# A minibinder against a mycobacterial DUF4232 protein

A phenylalanine, held out on a loop, was the most distinctive residue of the site addressed on this DUF4232 domain-containing protein from Mycobacteriaceae. Its partner was an 89-residue minibinder, altered one substitution at a time. All structures and binding effects described here were computed, not measured.

Target sequence: MNMWKVSLPVIAAAFLAGCASEPVPPAAESVTTPAPSSAPAGPTTAVSTPPATVTVTAPPSSVAAEPQVTGPCADTDLVVSNEPLESQGSEYRLVLKFENVTSQACTLQGYPGADIVDVDLPVVHVERRQQIAAPLLTLAPGDIATADLQASDVNRETETPCGTWGQVVVVAPNAFQQRRLDVGMPTCSALISSVT

Starting binder: GEVDFLDLFDRNPRRFRRLLPRRSYRELREFARYARRNNDRDRRFRRDDEGIERFIRRIADYLRERYGPGYDFDPWRFLRAFQRILADQ

This is the structural model for those sequences.
């Protein structure tokens, strides 16, 4: 079922052509402060409000099972999904979600792998966005890490439409299992962030 | 059966370069240089998917030992390349 093969370009022309009426806020405000010439005269010393130590007897905590960190998240520990595709102009953004569906904590760090694939075209390998650091995440049961996949329907090198779209295929950071998502993206300038 | 990684790599240099992204191919070449210098038992692996995955994790371990535990490594790119090359052997 090829729902993305509709050949209608949706041109959302925002008619904000050249209305840069950003007034520079002129805001040198001179505030004439009447000087409170209060020389503090004497040391008013001595501060010791003894804090009333109120000992509150806490209710007994129920003993919870300690979640243990079992190491890096395996492919079978994660369910991969996505938010709805977002677009603005020629730019498209897909938020990928990686949920720990086990009863154990696991760690996740780095970039997902991603391809944009179509049966008639060479696979487009999504490049990794340059980032200074990728945090090490500890995902408790039910926690979700996210990454942003972005791409454009314009080839910026040639300034022509990038008319190719494909299905998104994702692999969790440091993992092997491909997950085909039921979502398409254009192929130009495709970049993916690390997980957060 | 068992596969000797250096034998596979040396007999298929163009295929590895074609099937891997440029960064992944450089990483594999670096591991190959390491394996040659050390004549390392870590260069053999079983041909089935589990063996290939375990070997790729060995490459990851080497890179992370050398460049730090946060070194970004993309193992599934290697899995597809190894699977395709081994299918034709």
């Amino acid at each position: 079922m090829n729902m993305w093969k509709v050949s209608l370009p949706v041109i959302a022309a925002a008619f904000l052509a050249g209305c840069a009426s950003e007034p520079v806020p002129p805001a040198a405000e001179s505030v004439t402060t009447p000087a409170p010439s209060s020389a503090p005269a004497g040391p008013t010393t001595a501060v010791s409000t003894p804090p009333a130590t109120v000992t509150v007897t806490a209710p007994p905590s129920s003993v919870a099972a300690e979640p243990q960190v079992t190491g890096p998240c395996a492919d079978t520990d994660l369910v991969v999904s996505n938010e709805p595709l977002e677009s603005q102009g020629s730019e498209y953004r897909l938020v990928l979600k990686f949920e720990n569906v086990t009863s154990q904590a696991c760690t996740l760090q780095g970039y997902p792998g991603a391809d944009i694939v179509d049966v008639d075209l060479p696979v487009v390998h999504v490049e990794r966005r340059q980032q200074i650091a990728a945090p090490l995440l500890t995902l408790a049961p039910g926690d979700i890490a996210t990454a942003d996949l972005q791409a454009s329907d314009v080839n910026r090198e040639t300034e022509t439409p990038c008319g190719t779209w494909g299905q998104v295929v994702v692999v969790a950071p440091n993992a092997f299992q491909q997950r085909r998502l039921d979502v398409g993206m254009p192929t130009c300038s495709a970049l993916i962030s690390s997980v957060t | 059966g068992e596969v000797d990684f250096l034998d596979l790599f040396d007999r298929n240099p163009r295929r590895f370069r074609r099937l891997l992204p440029r960064r992944s191919y450089r990483e594999l070449r670096e591991f190959a240089r390491y394996a040659r210098r050390n004549n390392d038992r870590d260069r053999r692996f079983r041909r089935d998917d589990e063996g290939i995955e375990r070997f790729i994790r060995r490459i990851a371990d080497y890179l992370r030992e050398r460049y730090g535990p946060g070194y970004d490594f993309d193992p599934w790119r290697f899995l597809r390349a190894f699977q395709r090359i081994l299918a034709d052997q």

At the start, binder residues E53, I56 and R57 from helix 4, with P75 and L79 from helix 5, surrounded that phenylalanine, target F176. Helix 5 also lay against the target strands carrying D115 and V171, while the loop before it met target R128. Each design was compared with the template, meaning the best binder up to that point.

## The binder loops facing H125 and R128

The model suggested that P21T left affinity for the target lower than before. This loop proline had made no consistent contact, whereas threonine rested against target H125. The added contact did not explain the loss, but proline restricts the backbone, and the loop may have depended on that stiffness.

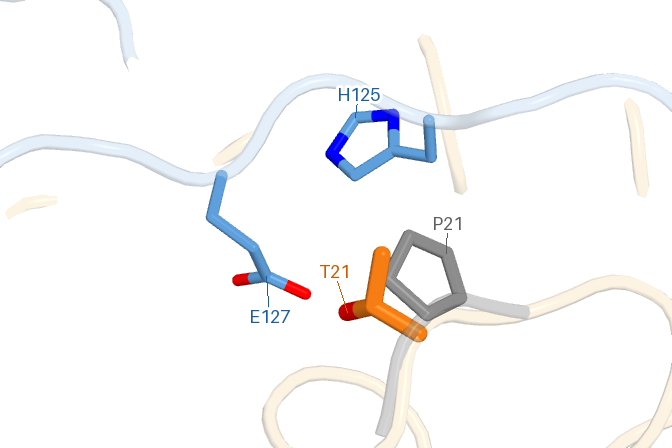
P21T near target H125 and E127, with the old binder laid onto the new pose, the old side chain gray, the new one orange and target residues blue. Each close-up shows one of several predicted models, with close polar atoms joined by dashes; only those that persist from model to model count as bonds in the text.

Upon D74T, the complex was predicted to form less readily. The aspartate, in the loop before helix 5, had lain against target R128 and formed a salt bridge with it. Short, neutral threonine hardly reached the arginine, and a new contact between binder D72 and R128 apparently did not compensate.

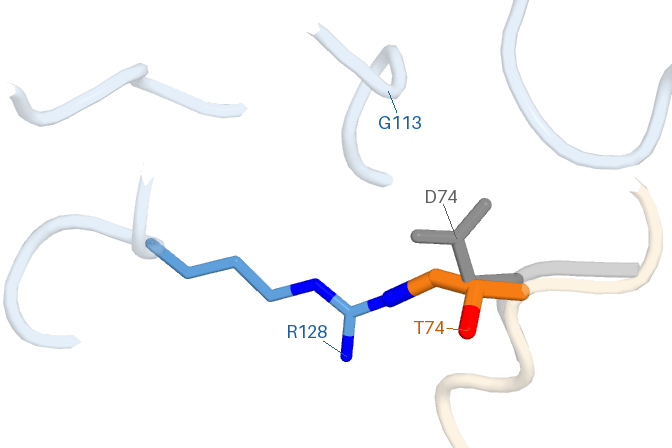
D74T with target G113 and R128.

## Helix 4 against F176

In the R57L variant, the modeled association was weaker than in the template. Both arginine and leucine leaned on target F176, so the contacts offered no explanation. A more hydrophobic side chain is not automatically a better neighbor for an aromatic ring.

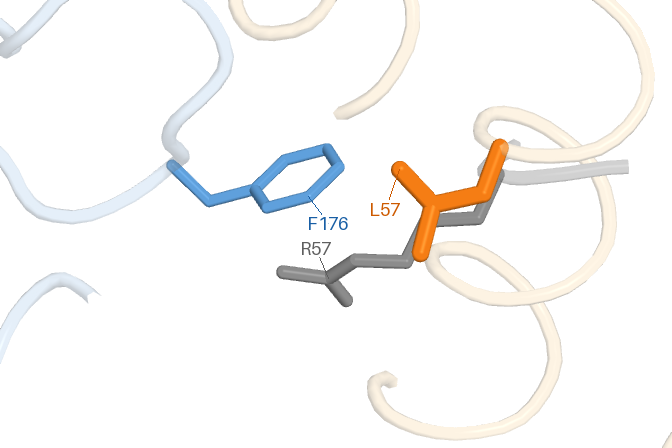
R57L beside target F176.

The I56W variant showed greatly reduced predicted binding. Isoleucine had fitted against target F176, but with tryptophan the binder could not be placed reliably. The much larger indole may have had no room among the residues already clustered there.

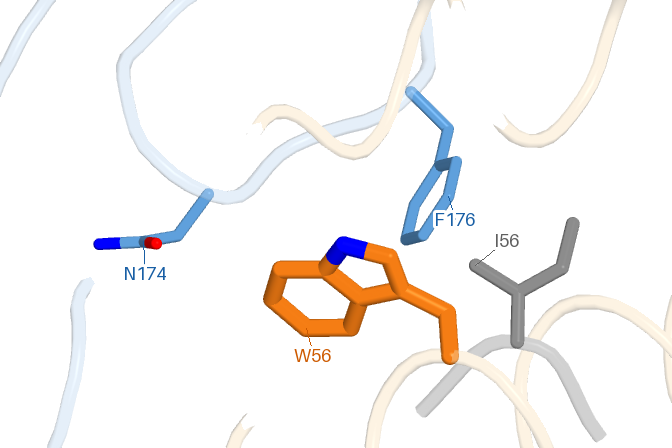
I56W with target N174 and F176.

## Helix 5 on the strands, and an outlying loop

R77M was predicted to make the binder hold the target far less well. This helix 5 arginine had formed a salt bridge with target D115, hydrogen-bonded to the A114 backbone, and both touched and hydrogen-bonded to H125. The methionine variant gave no trustworthy pose, plausibly because methionine keeps much of arginine's length but has neither its charge nor its hydrogen-bond donors.

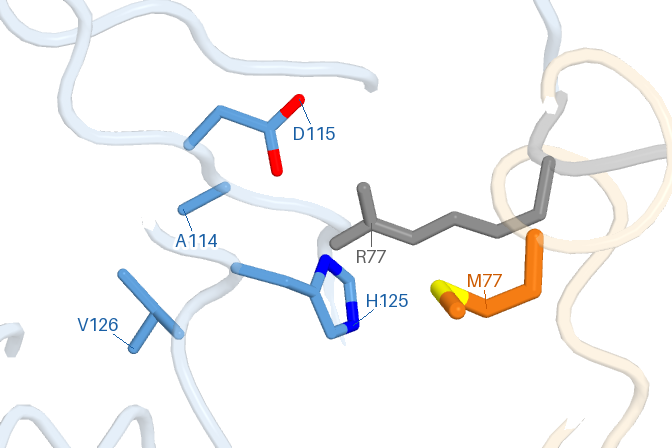
R77M with target A114, D115, H125 and V126.

When D40P was modeled, the complex was essentially unaffected. Neither residue at this binder loop position kept contact with the target, consistent with the neutral result. The substitution was not retained.

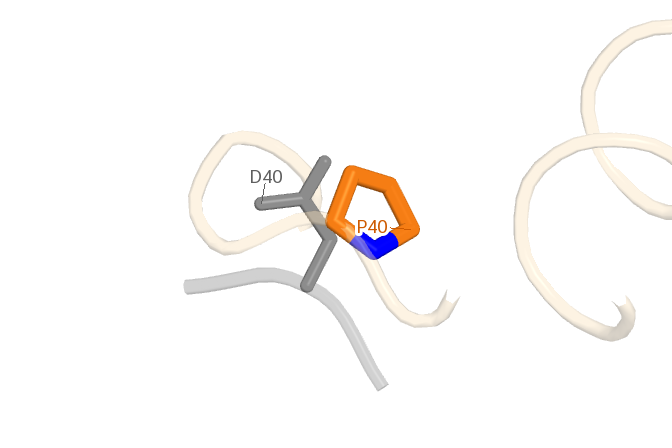
D40P, with no target residue near enough to draw.

The model suggested that W76T left affinity far lower than before. From helix 5, tryptophan had spread across target G113, A114, D115, V171 and Q178. With threonine the binder's placement became uncertain, probably because so small a side chain could not cover the surface that the broad, flat ring had occupied.

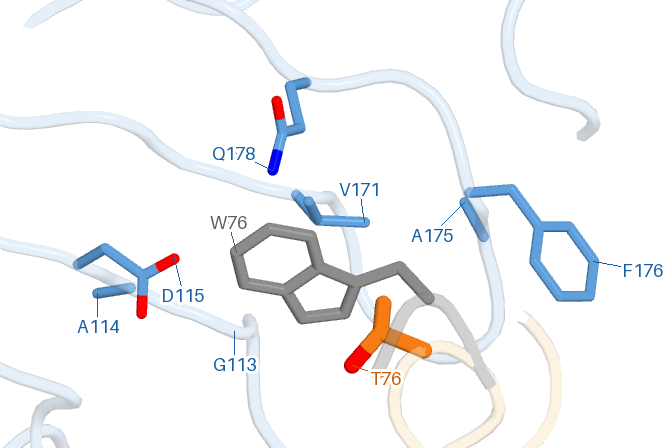
W76T with target G113, A114, D115, V171, A175, F176 and Q178.

## The approach to helix 5

Upon F73H, the complex was expected to form less readily. This loop phenylalanine had only grazed target R128 and N174, and the histidine variant yielded no dependable pose. Direct contacts explained little, although a more polar ring might have unsettled the loop's own packing.

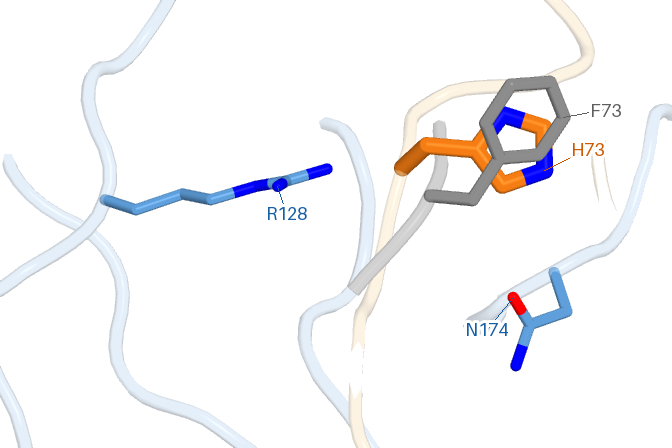
F73H with target R128 and N174.

In the D74Q variant, the predicted association was stronger than in the template. Glutamine gave up the salt bridge to target R128 but still lay against that residue, and it hydrogen-bonded to the backbone of target P112. Elsewhere, binder P21 met target H125, binder R23 met R128, and binder D72 gained a hydrogen bond to the target Y111 backbone.

Threonine had also removed the charge at this position, so the difference probably lay in glutamine's longer reach and its amide, which can donate a hydrogen bond. The D74Q design became the template.

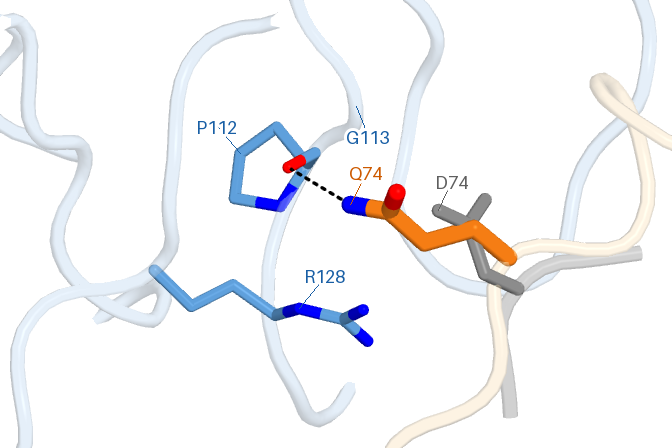
D74Q with target P112, G113 and R128.

## Around the target's F176 and H125 loops

The P75N variant showed sharply reduced binding in the model. Proline, at the start of helix 5, had rested on target N174 and F176. Asparagine kept the F176 contact and hydrogen-bonded to the N174 backbone, but the template's hydrogen bonds from binder R57 to that backbone and from Q74 to target P112 disappeared. Proline suits the first turn of a helix and may have held these neighbors in register.

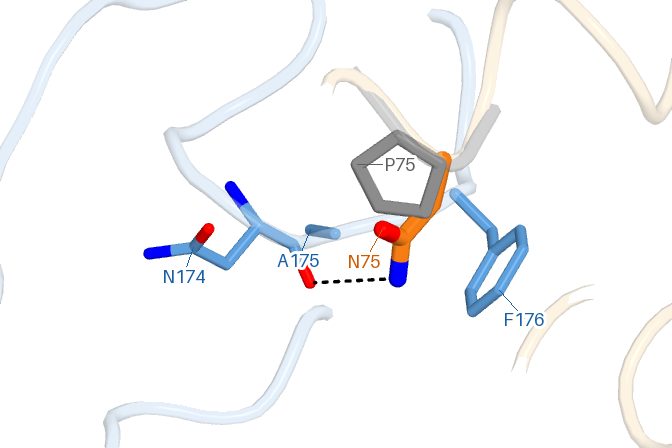
P75N with target N174, A175 and F176.

P21G was predicted to loosen the binder's hold. Glycine lost the loop's contact with target H125. The hydrogen bonds from binder R57 and Q74 to the target backbone also went, as did the contact between binder W76 and target A114. A more flexible loop could have shifted the binder's seating well beyond the substituted position.

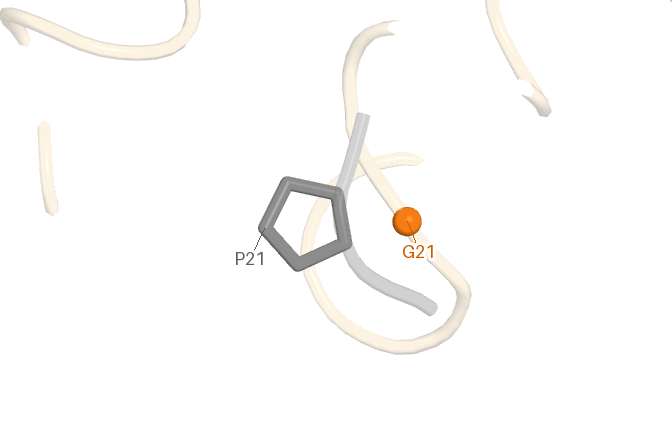
P21G, with the old binder laid onto the new pose and no target residue near enough to draw.

When L79R was modeled, the complex was destabilized. Arginine still touched target F176 from helix 5, as leucine had, but binder I56 and R57 came away from the ring, and R57 lost its hydrogen bond to target N174. A long, charged side chain seemed to disrupt this largely nonpolar packing.

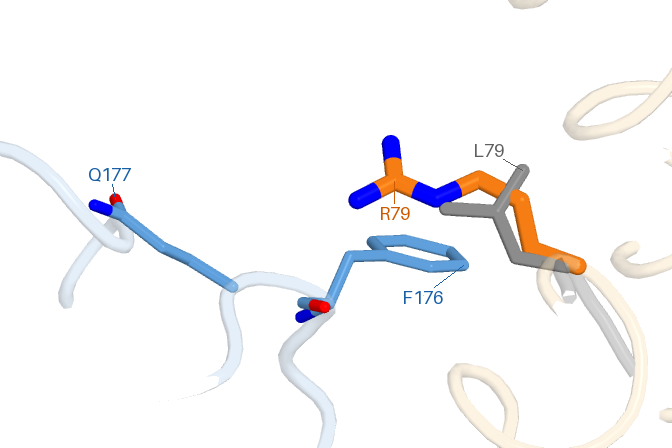
L79R with target F176 and Q177.

## The rim at Y111, H125 and R128

The model suggested that D72E lowered affinity. The loop aspartate had formed a salt bridge with target R128 and a hydrogen bond to the Y111 backbone. Glutamate lost both, though it touched both residues and kept the main-chain hydrogen bond to R128. Binder R23 and Q74 also left R128, and Q74 lost its bond to target P112. With charge unchanged, the extra methylene was the likely cause.

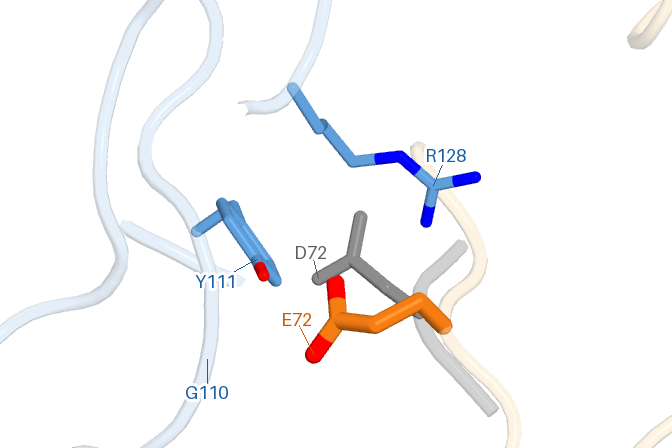
D72E with target G110, Y111 and R128.

Upon R23M, the complex was predicted to form far less readily. This helix 3 arginine had lain against target R128 despite their like charges, and the methionine variant could not be positioned with confidence. Arginines can stack on one another, and R23 might also have supported the nearby acidic binder loop, but the contacts did not settle the reason.

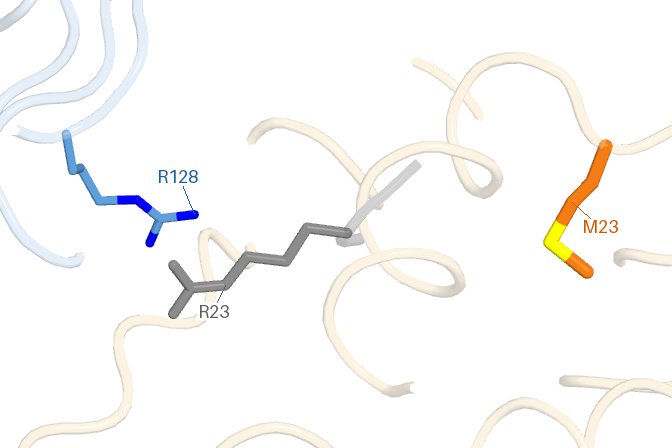
R23M near target R128, with the variant laid onto the earlier design's pose.

The P21N variant showed much poorer computed binding. Asparagine touched target H125 as proline had, yet binder R57 lost both its hydrogen bond to target N174 and its contact with F176. Taken with the threonine and glycine designs, this suggested that proline's control of loop shape mattered more than simply reaching H125.

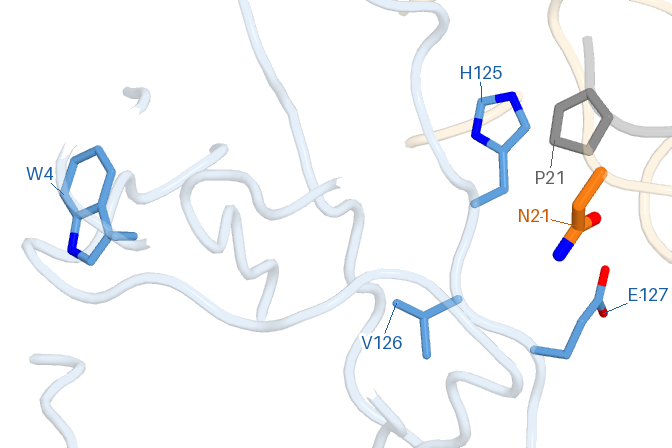
P21N with target W4, H125, V126 and E127.

## The flanks of helix 5

F73V was predicted to make the binder hold the target better. Like phenylalanine, valine only brushed target R128 and N174, while binder R80 gained a contact with target Q178. Given the histidine result, a compact nonpolar residue may have suited the loop and helped helix 5 settle. F73V joined D74Q in the template.

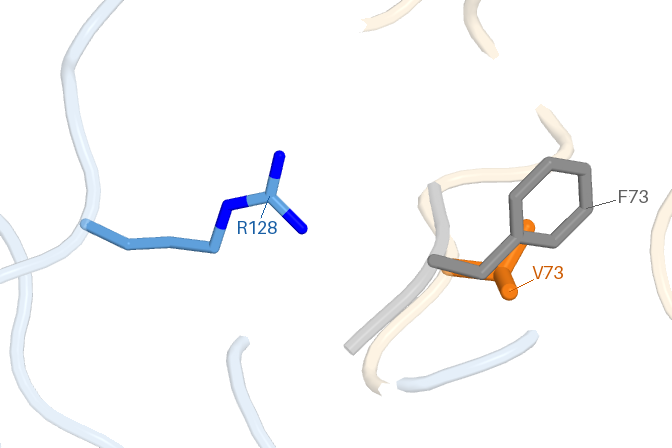
F73V beside target R128.

When Q83K was modeled, the complex was stabilized. Neither glutamine nor lysine at this helix 5 position made lasting contact with the target, so the contacts did not account for the gain. Longer-range electrostatics or an effect on the helix itself were possibilities. The substitution was kept.

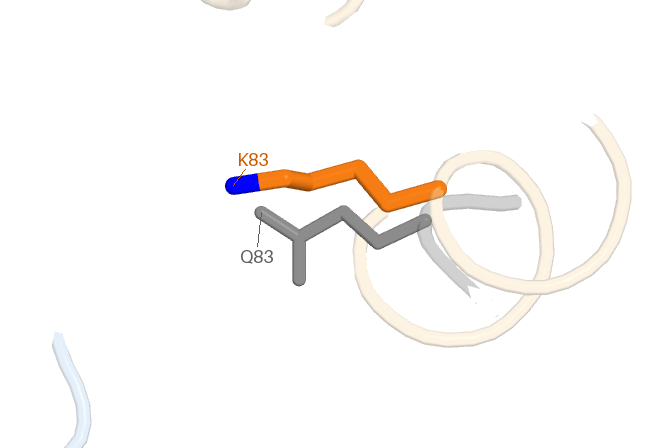
Q83K, with no target residue near enough to draw.

## The whole interface

The best design was F73V/D74Q/Q83K, which had a confidently modeled interface and was predicted to bind far better than the starting binder.

Final binder: GEVDFLDLFDRNPRRFRRLLPRRSYRELREFARYARRNNDRDRRFRRDDEGIERFIRRIADYLRERYGPGYDVQPWRFLRAFKRILADQ

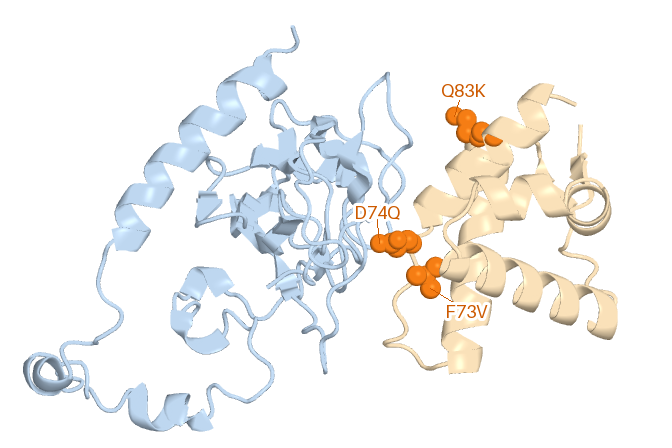
The final complex, with the target pale blue, the binder pale orange and the side chains of F73V/D74Q/Q83K as orange spheres.

The predictions favored a binder that enclosed target F176 with modest nonpolar side chains, namely I56, P75 and L79, flanked by E53 and R57. On the target strands they favored the broad aromatic ring of W76 and the charge and hydrogen-bond donors of R77, which joined R80 in pairing with target D115. Near target R128, the preferred residues were a short acid at binder position 72, a glutamine reaching the P112 backbone at 74, and arginine at 23. Proline at 21, valine at 73 and lysine at 83 appeared to play supporting roles.

The predictions disfavored adding bulk at 56 or charge at 79, shrinking W76, lengthening D72, replacing P21 or P75, and trading R23, R57 or R77 for the nonpolar residues tried. Keeping or adding a local contact was no safeguard when the surrounding contacts were lost.